Designing a minibinder against RNA polymerase subunit sigma-24

The target is RNA polymerase subunit sigma-24 from Paenibacillus.

Target sequence: MTQHIPEEELIQRIVAGDKQLFAVLVDRYKNKVFGILRGMGASHQDAQDLAQDTFLRIYRYLPTRREGSSFSSWVYTIVVNRMRDFMRQQKPVMTAVHTGLEQTNGETPEKHVLHKEMQREIYRQMEQLPESYRLVLLLKYTNGLSYEEIADITEMSTAQVRNALYRGKKTLKKQMERKGGLSTYEAYSK

Starting binder sequence: MSRRERRRRRRRRRRRRRFLRLALAILPFLEDTISSGSPGPDSPEMFYAIVLAGVLFEFALDDD

Folding the sequences together gives this model.
């Protein structure tokens, strides 16, 4: 059972030549990597392509990885760098994220509409933030990284990370206090 | 306690209760996304929902 191998052992065995175990690392990280790329503004197709490129780079550089930071922090540094390089070459299309994938056979029509509207509202709240605030919030809340780890990943100082978290949370608080934006959440929770 | 102080306390309690209600509304959305055979990581809204819920709970529980 490969899915229970401790991460450090998995990495050592891959570096020692057991290359097929790399698929286990991919399975463990693919959803998080894809989520970060999408949260940074990549389209669905571009996020798939960037995720593949990211894992190829992880595979290539894994033997030379230094033990200064956690493996997850190192992975997300590669992800963020790849997305930033991509953005310098192209402009992401944020609204294309929602094309044609909203319907499921397991929901009633009323529930599907409410779920879709909840998705749109959540997306709107986060997309109104500057990208740097959004990235720092994603890294902090979905991956539980320390300020120092986030600073390393984003090439910011710890003071800049702390400020981005403070400003990002304050902006979200202000947005969520607006009366017109709350009805979707209340309808969904009933 | 003055009338003005009671009004400020009432506003704070109402604000905290609102944030708590919003955070609790996001949790069923996350559960439904997971339960309906969620599309996995295809949509950033799942990760955004985690961020929003976390931030709203912090505001609801913070006395500052």
């Amino acid at each position: 059972m490969t899915q229970h191998i401790p991460e450090e052992e998995l990495i050592q065995r891959i570096v020692a030549g057991d290359k097929q175990l790399f698929a286990v690392l991919v399975d463990r990280y693919k959803n998080k990597v894809f989520g970060i790329l999408r949260g940074m503004g990549a389209s669905h197709q571009d996020a798939q392509d960037l995720a593949q490129d990211t894992f190829l780079r992880i595979y290539r550089y894994l033997p030379t990885r230094r033990e200064g930071s956690s493996f997850s922090s190192w992975v997300y540094t590669i992800v963020v760098n790849r997305m930033r390089d991509f953005m310098r070459q192209q402009k992401p299309v944020m609204t294309a994220v929602h094309t044609g994938l909203e319907q499921t056979n397991g929901e009633t029509p009323e529930k599907h509409v409410l779920h879709k509207e909840m998705q749109r509202e959540i997306y709107r709240q986060m997309e109104q933030l500057p990208e740097s605030y959004r990235l720092v919030l994603l890294l902090k809340y979905t991956n539980g990284l320390s300020y120092e780890e986030i600073a390393d990943i984003t090439e910011m100082s710890t003071a800049q990370v702390r400020n981005a978290l403070y400003r990002g949370k304050k902006t979200l608080k202000k947005q969520m206090e607006r009366k017109g934006g709350l009805s979707t959440y209340e309808a969904y929770s009933k | 306690m003055s009338r003005r102080e009671r009004r400020r306390r009432r506003r704070r309690r109402r604000r905290r209760r609102r944030f708590l209600r919003l955070a609790l509304a996001i949790l069923p959305f996350l559960e439904d996304t997971i339960s309906s055979g969620s599309p996995g990581p295809d949509s950033p809204e799942m990760f955004y929902a985690i961020v929003l819920a976390g931030v709203l709970f912090e505001f609801a529980l913070d006395d500052d």

All structures and effects on binding described here are computed predictions, not measurements.

1. The Phe29→Leu and Gly54→Glu variant is compared with the starting design, our first baseline, and its predicted binding is worse. Phe29, on the binder's first helix, lies against target His115, Met118, Gln119, Ile122 and Tyr188. The smaller leucine no longer reaches Ile122 or Tyr188, while Glu54, on the second helix, leans on target Tyr141. The missing ring is a plausible cause, though the two replacements cannot be separated. Neither is kept.

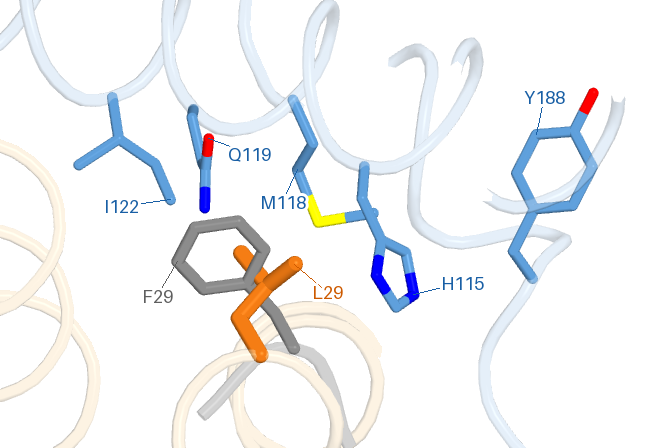
Phe29→Leu, with the old side chain in gray, the new one in orange, and target His115, Met118, Gln119, Ile122 and Tyr188 in blue. Here and below, any dashes link polar atoms that lie close in one sampled model; a bond that most other predictions lack is treated as absent in the text.

2. The sequence containing Pro28→Arg and Phe47→Glu is predicted to bind far more tightly. Arg28 touches target Tyr188 as proline did, but restores a backbone NH that may steady the first helix. On the second helix, Glu47 stays against target Thr142 and trades Gly35 for Asn31, polar neighbors that may suit a carboxylate. The contacts alone do not explain so large a gain or show which replacement supplies it. Both enter the baseline.

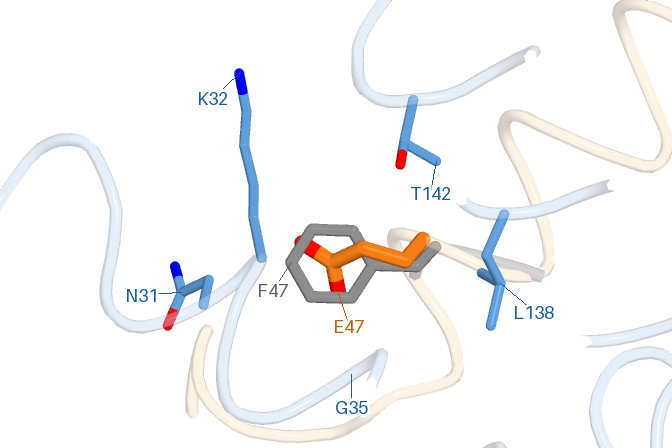
Phe47→Glu with target Asn31, Lys32, Gly35, Leu138 and Thr142.

3. As for Pro44→Gln and Glu45→Thr, the binder is expected to bind about as well as before. At the start of the second helix, Gln44 adds a hydrogen bond to target Arg38, and Thr45 keeps target Gln119 while picking up Ile122. Both positions let go of target Tyr123, so gains and losses may cancel. The baseline is unchanged.

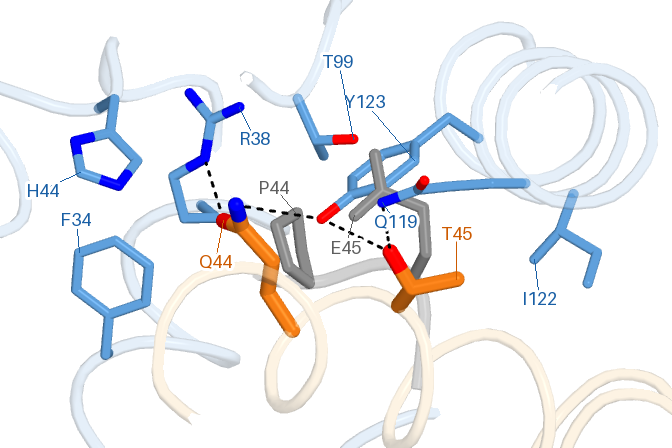
Pro44→Gln and Glu45→Thr with target Arg38, Gln119, Ile122 and Tyr123.

4. By the model's reckoning, the Asp42→Ile and Tyr48→Asn variant is a weaker binder than the baseline. Tyr48, on the second helix, spans target Tyr123, Met126, Arg134 and Leu138 and hydrogen-bonds to Glu127. The short asparagine reaches only Met126. Ile42, in the binder's loop, settles against target Asn31, which probably does little to offset the loss of the ring. Both replacements are dropped.

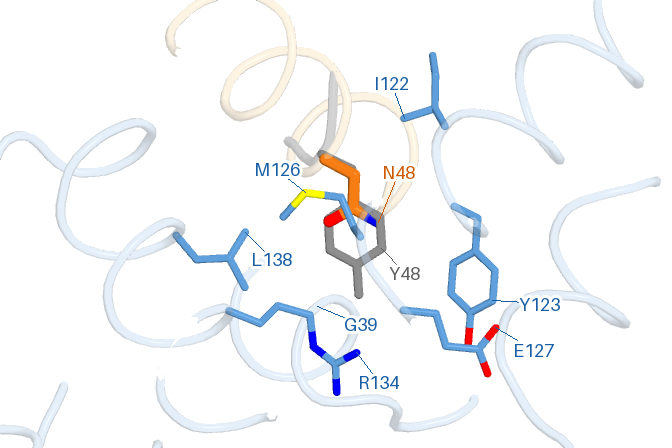
Tyr48→Asn with target Tyr123, Met126, Glu127, Arg134 and Leu138.

5. Set against the baseline, the Arg28→Leu and Phe29→Leu variant has far worse predicted binding. Leu29 again loses target Ile122 and Tyr188, although Leu28 touches Tyr188 and Ser189. Earlier in the same helix, binder Leu22 and Ile26 come away from target Tyr185. The recurring loss points toward position 29, but removing the arginine may cost something too. The baseline stands.

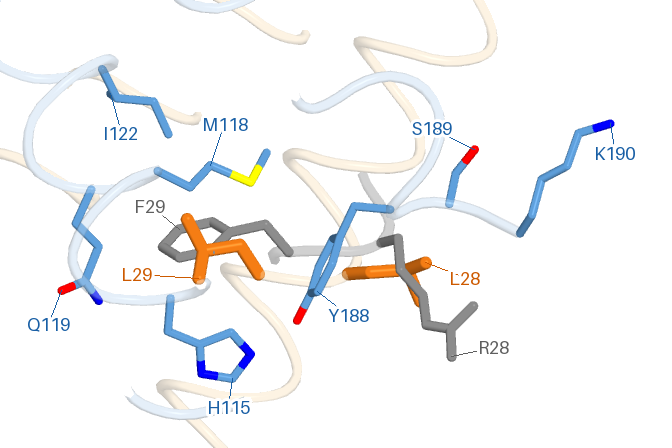
Arg28→Leu and Phe29→Leu with target His115, Met118, Ile122, Tyr188 and Ser189.

6. The sequence containing Phe19→His and Ile26→Glu is modelled as binding more loosely. On the first helix, Phe19 rests along target Lys173 and Glu177, whereas histidine offers only a hydrogen bond to Glu177. Binder Arg15 also loses its salt bridge to that glutamate. Glu26 hydrogen-bonds to target Tyr185 but leaves Met118 and brings a charge beside Ile122. The new hydrogen bonds may not repay the cost of taking polar groups out of water. Neither replacement is kept.

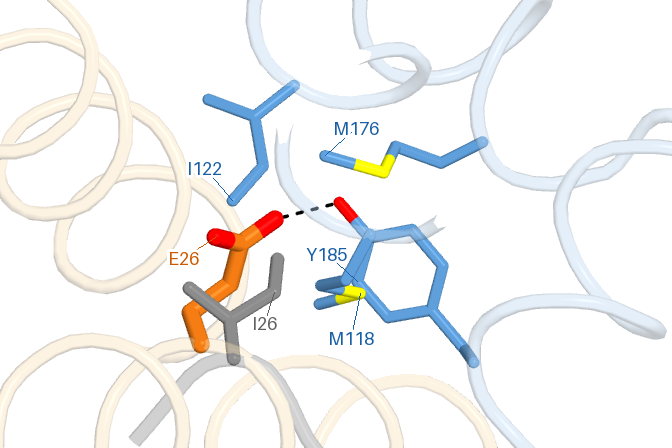
Ile26→Glu with target Met118, Ile122, Met176 and Tyr185.

7. With Leu22→Gln and Glu45→Ile, the binder ends up with better predicted binding. Gln22, on the first helix, gives up target Leu182 but stays against Met176 and Tyr185 and adds a hydrogen bond to the Met176 backbone. Ile45 keeps target Gln119 and exchanges Tyr123 for Ile122, placing hydrocarbon against hydrocarbon. Either the hydrogen bond or the nonpolar contact could account for the gain. Both replacements join the baseline.

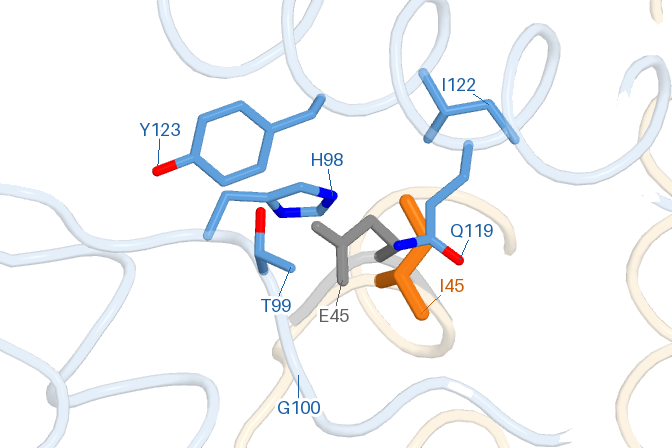
Glu45→Ile with target Gln119, Ile122 and Tyr123.

8. The model makes the Arg18→Val and Ala25→Phe variant a weaker binder than the baseline. On the first helix, the long Arg18 reaches target Leu182, while valine finds no lasting partner. Phe25 extends beyond alanine's contact with target Tyr185 to Glu186 and Ser189, but binder Ile26 moves from Tyr185 to target Met118. The ring may crowd its neighbor, or the lost arginine may matter. The baseline is retained.

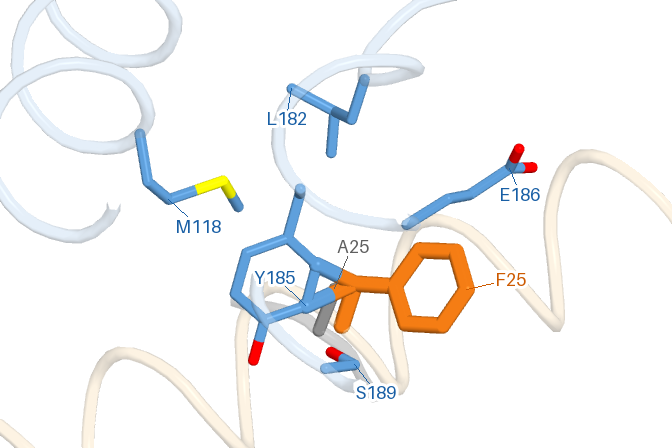
Ala25→Phe with target Met118, Leu182, Tyr185, Glu186 and Ser189.

9. The Ser36→Asn and Val55→Leu variant is compared with the baseline, and its predicted binding is about equal. Late in the first helix, position 36 swaps a backbone hydrogen bond with target Asn105 for a hydrogen bond to Glu107 and contact with Thr104. On the second helix, Leu55 adds target Leu137 to valine's Tyr141, Lys169 and Leu172. Binder Ile50 and Glu58, however, lose packing against target Thr142 and Tyr141 respectively, perhaps offsetting the gains. Neither replacement is carried forward.

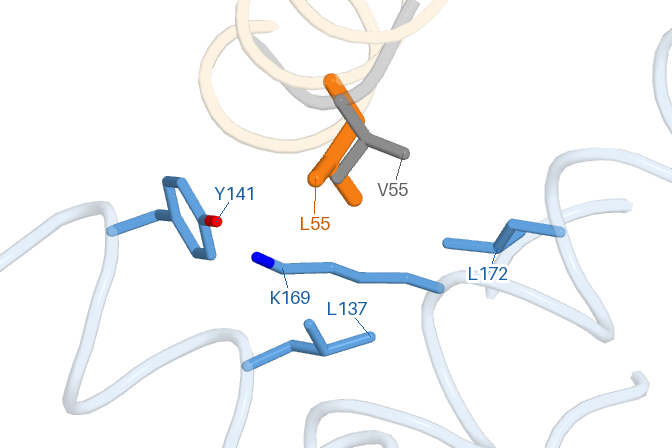
Val55→Leu with target Leu137, Tyr141, Lys169 and Leu172.

10. The sequence containing Ile26→Val and Asp42→Ser binds with much the same computed tightness. Val26 remains nonpolar, keeping target Tyr185 and also meeting Met118. In the current baseline, Asp42 touches target Phe34 and His44 and hydrogen-bonds to Gln48, while serine retains only Phe34. This suggests that the loop's polar contacts contribute little. The baseline stays as it is.

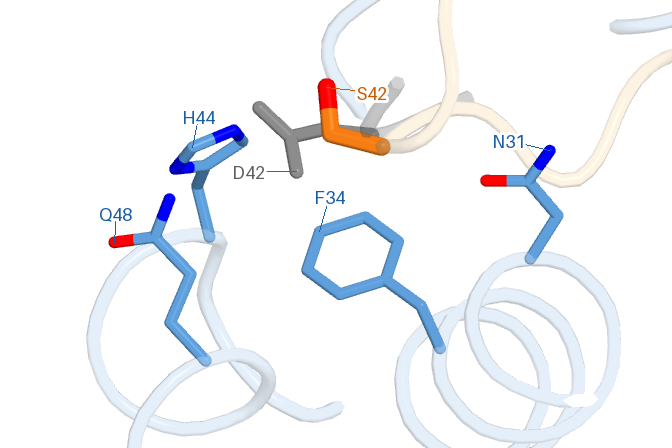
Asp42→Ser with target Asn31, Phe34, His44 and Gln48.

11. As for Asp32→Glu and Tyr48→Glu, the binder is predicted to bind far worse. Glu32, on the first helix, touches target Tyr188 without aspartate's hydrogen bond. Glu48 forms a salt bridge with target Arg134 and keeps Tyr123 and Met126, but loses Leu138 and the hydrogen bond to Glu127. Binder Asp42 also loses contacts. A salt bridge seems a poor substitute for a ring in this partly nonpolar site, and the design is set aside.

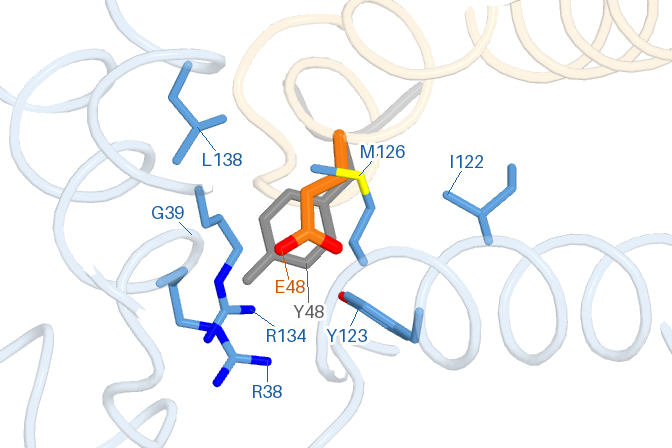
Tyr48→Glu with target Tyr123, Met126, Arg134 and Leu138.

12. By the model's reckoning, the Tyr48→Glu and Val51→Ile variant binds more weakly than the baseline. Glu48 now touches only target Tyr123 and Met126, with no salt bridge. A helical turn away, Ile51 preserves valine's contacts with target Met126, Leu137, Leu138 and Tyr141. The missing tyrosine is therefore the likelier cause. Neither replacement is kept.

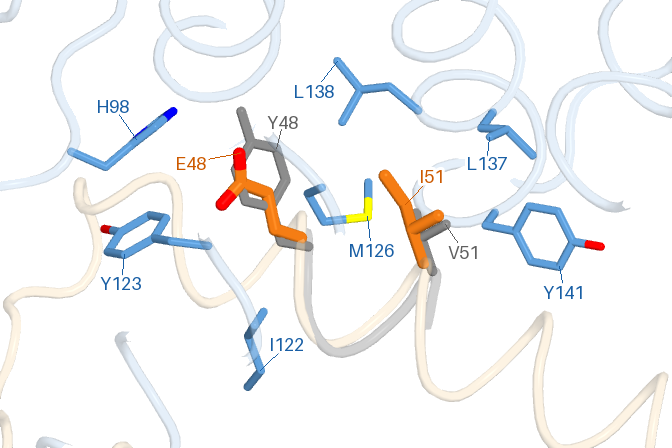
Tyr48→Glu and Val51→Ile with target Tyr123, Met126, Leu137, Leu138 and Tyr141.

13. Weighed against the baseline, the Val51→Ile and Val55→Leu variant has roughly equivalent predicted binding. Ile51 keeps target Met126 and Leu138 but exchanges Leu137 and Tyr141 for Thr142. Leu55 retains only target Lys169, while binder Phe59 picks up target Leu172. This face appears to tolerate slightly larger aliphatic side chains without profiting from them. Both valines remain.

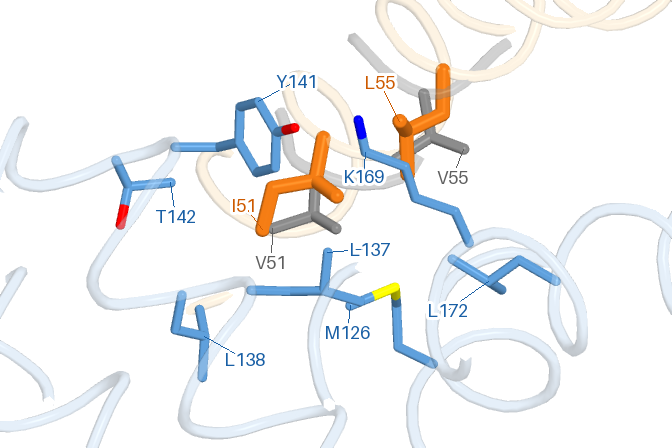
Val51→Ile and Val55→Leu with target Met126, Leu138, Tyr141, Thr142 and Lys169.

14. The sequence containing Asp42→Leu and Tyr48→Val is expected to bind far more loosely. Leu42 trades aspartate's contacts for a backbone hydrogen bond with target Asn31. Val48 touches target Ile122, Tyr123 and Met126 but falls short of Glu127, Arg134 and Leu138. Nonpolar character alone is apparently not enough at position 48, although the loop replacement may share the blame. The baseline stands.

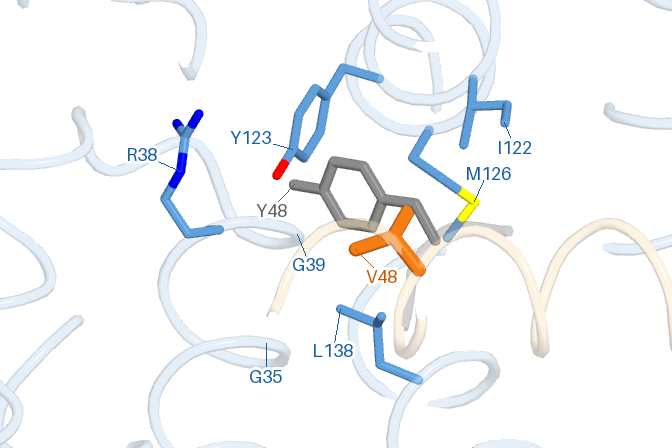
Tyr48→Val with target Ile122, Tyr123, Met126 and Leu138.

15. With Phe19→Gln and Phe29→Thr, the binder ends up with far worse predicted binding. Gln19 only grazes target Lys173 and Glu177, and Thr29 keeps target Met118 and Ile122 while losing His115, Gln119 and Tyr188. Between them, binder Gln22 no longer nestles against target Met176 and Tyr185. Removing both rings probably loosens the first helix's hold along its length. Both phenylalanines stay.

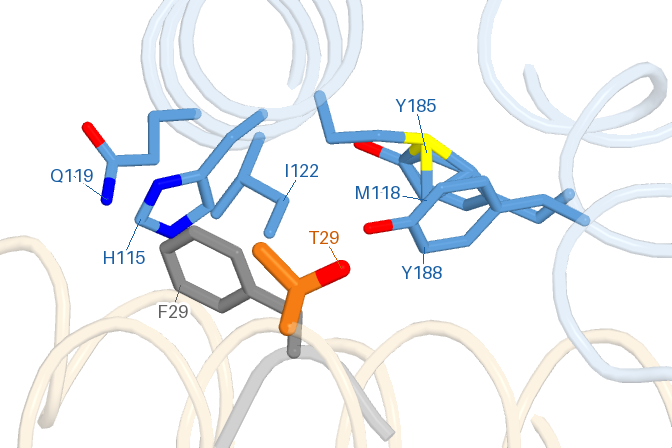
Phe29→Thr with target His115, Met118, Gln119, Ile122 and Tyr188.

16. The model makes the Ala25→Arg and Pro44→Arg variant a much weaker binder than the baseline. Arg25 keeps target Tyr185, adds Glu186 and hydrogen-bonds to Ser189. Arg44 abandons proline's contacts with target Gly35, Arg38 and Tyr123 for a salt bridge with Glu127. The binder as a whole sits differently, suggesting that one or both arginines fit the original arrangement poorly. Neither is adopted.

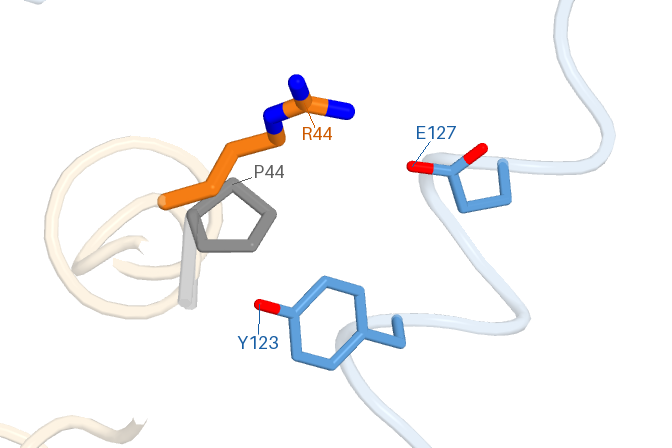
Pro44→Arg with target Tyr123 and Glu127, the old binder superimposed on the new placement.

17. The Ala25→Arg and Ser43→Val variant is compared with the baseline, and its predicted binding is far worse. Arg25 now touches target Glu186 instead of Tyr185, and binder Arg28 loses target Tyr188. In the loop, Ser43 only brushes target Phe34, whereas valine meets Thr95 and Tyr123 and makes a backbone hydrogen bond with Arg38. Binder Asp42 leaves target Phe34 and His44. Bulk at position 25 is again a suspect, as is the rearranged loop. The baseline is unchanged.

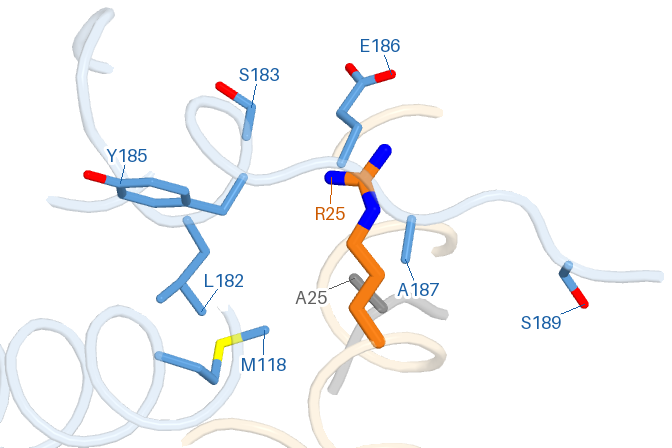
Ala25→Arg with target Leu182, Tyr185, Glu186 and Ser189.

18. The sequence containing Phe29→Trp and Ala49→Met is predicted to bind far more loosely. Trp29 keeps all of phenylalanine's partners and adds a hydrogen bond to target His115. Met49, on the second helix, only skims target Ile122, as alanine did. These local contacts do not explain the result. The extra bulk may disturb the fit elsewhere, since binder Asp42 loses target Phe34 and Gln48. Neither replacement is kept.

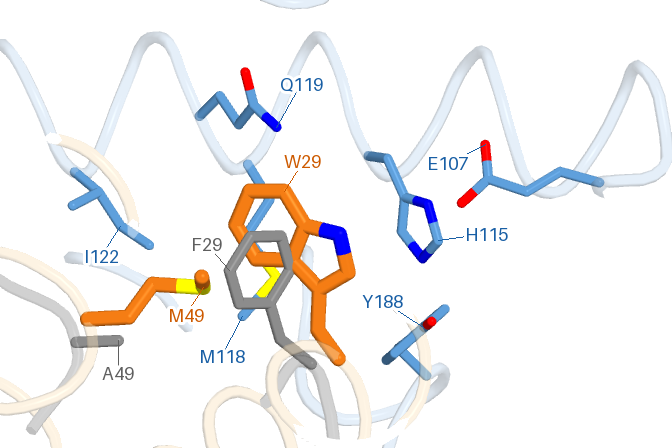
Phe29→Trp and Ala49→Met with target His115, Met118, Gln119, Ile122 and Tyr188.

The best overall is design 7, which carries Leu22→Gln, Pro28→Arg, Glu45→Ile and Phe47→Glu. Its predicted binding is far better than the starting design's, and its interface is modelled with confidence.

Final binder sequence: MSRRERRRRRRRRRRRRRFLRQALAILRFLEDTISSGSPGPDSPIMEYAIVLAGVLFEFALDDD

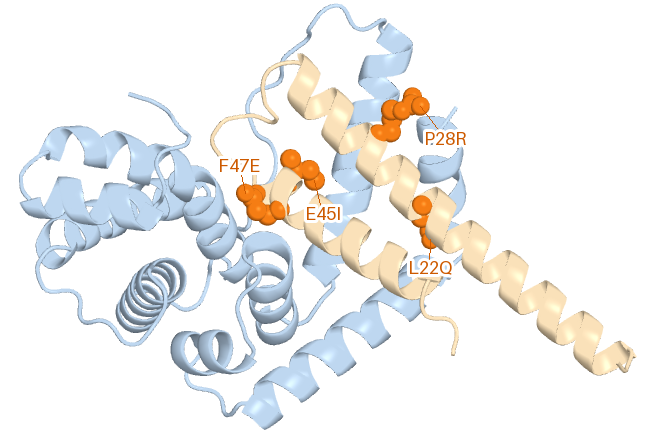
The final complex, with the target in pale blue, the binder in pale orange and the side chains that differ from the start as orange spheres.

Against this target, the predictions favor an aromatic anchor on each binder helix. Phe29 lies among target His115, Met118, Gln119, Ile122 and Tyr188, while Tyr48 stretches across target Tyr123, Met126, Arg134 and Leu138 and hydrogen-bonds to Glu127. Every design that replaces either anchor fares worse, as do those that replace binder Phe19. Binder Val51, Leu52, Val55 and Leu56 form a nonpolar face against target Met126, Leu137, Leu138, Tyr141, Leu172 and Met176. Modest aliphatic exchanges are tolerated at binder positions 26, 51 and 55.

Around this core, the favored binder pairs are Arg28 with Glu47, and Gln22 with Ile45. The predictions argue against large side chains at position 25, a charge at 26, smaller or larger substitutes for Phe29, and nonaromatic residues at 48. New hydrogen bonds or salt bridges do not rescue designs that give up an anchor. Because the replacements all come in pairs, each preference for a single position remains an inference, firmest at 29 and 48, where it recurs with several different partners.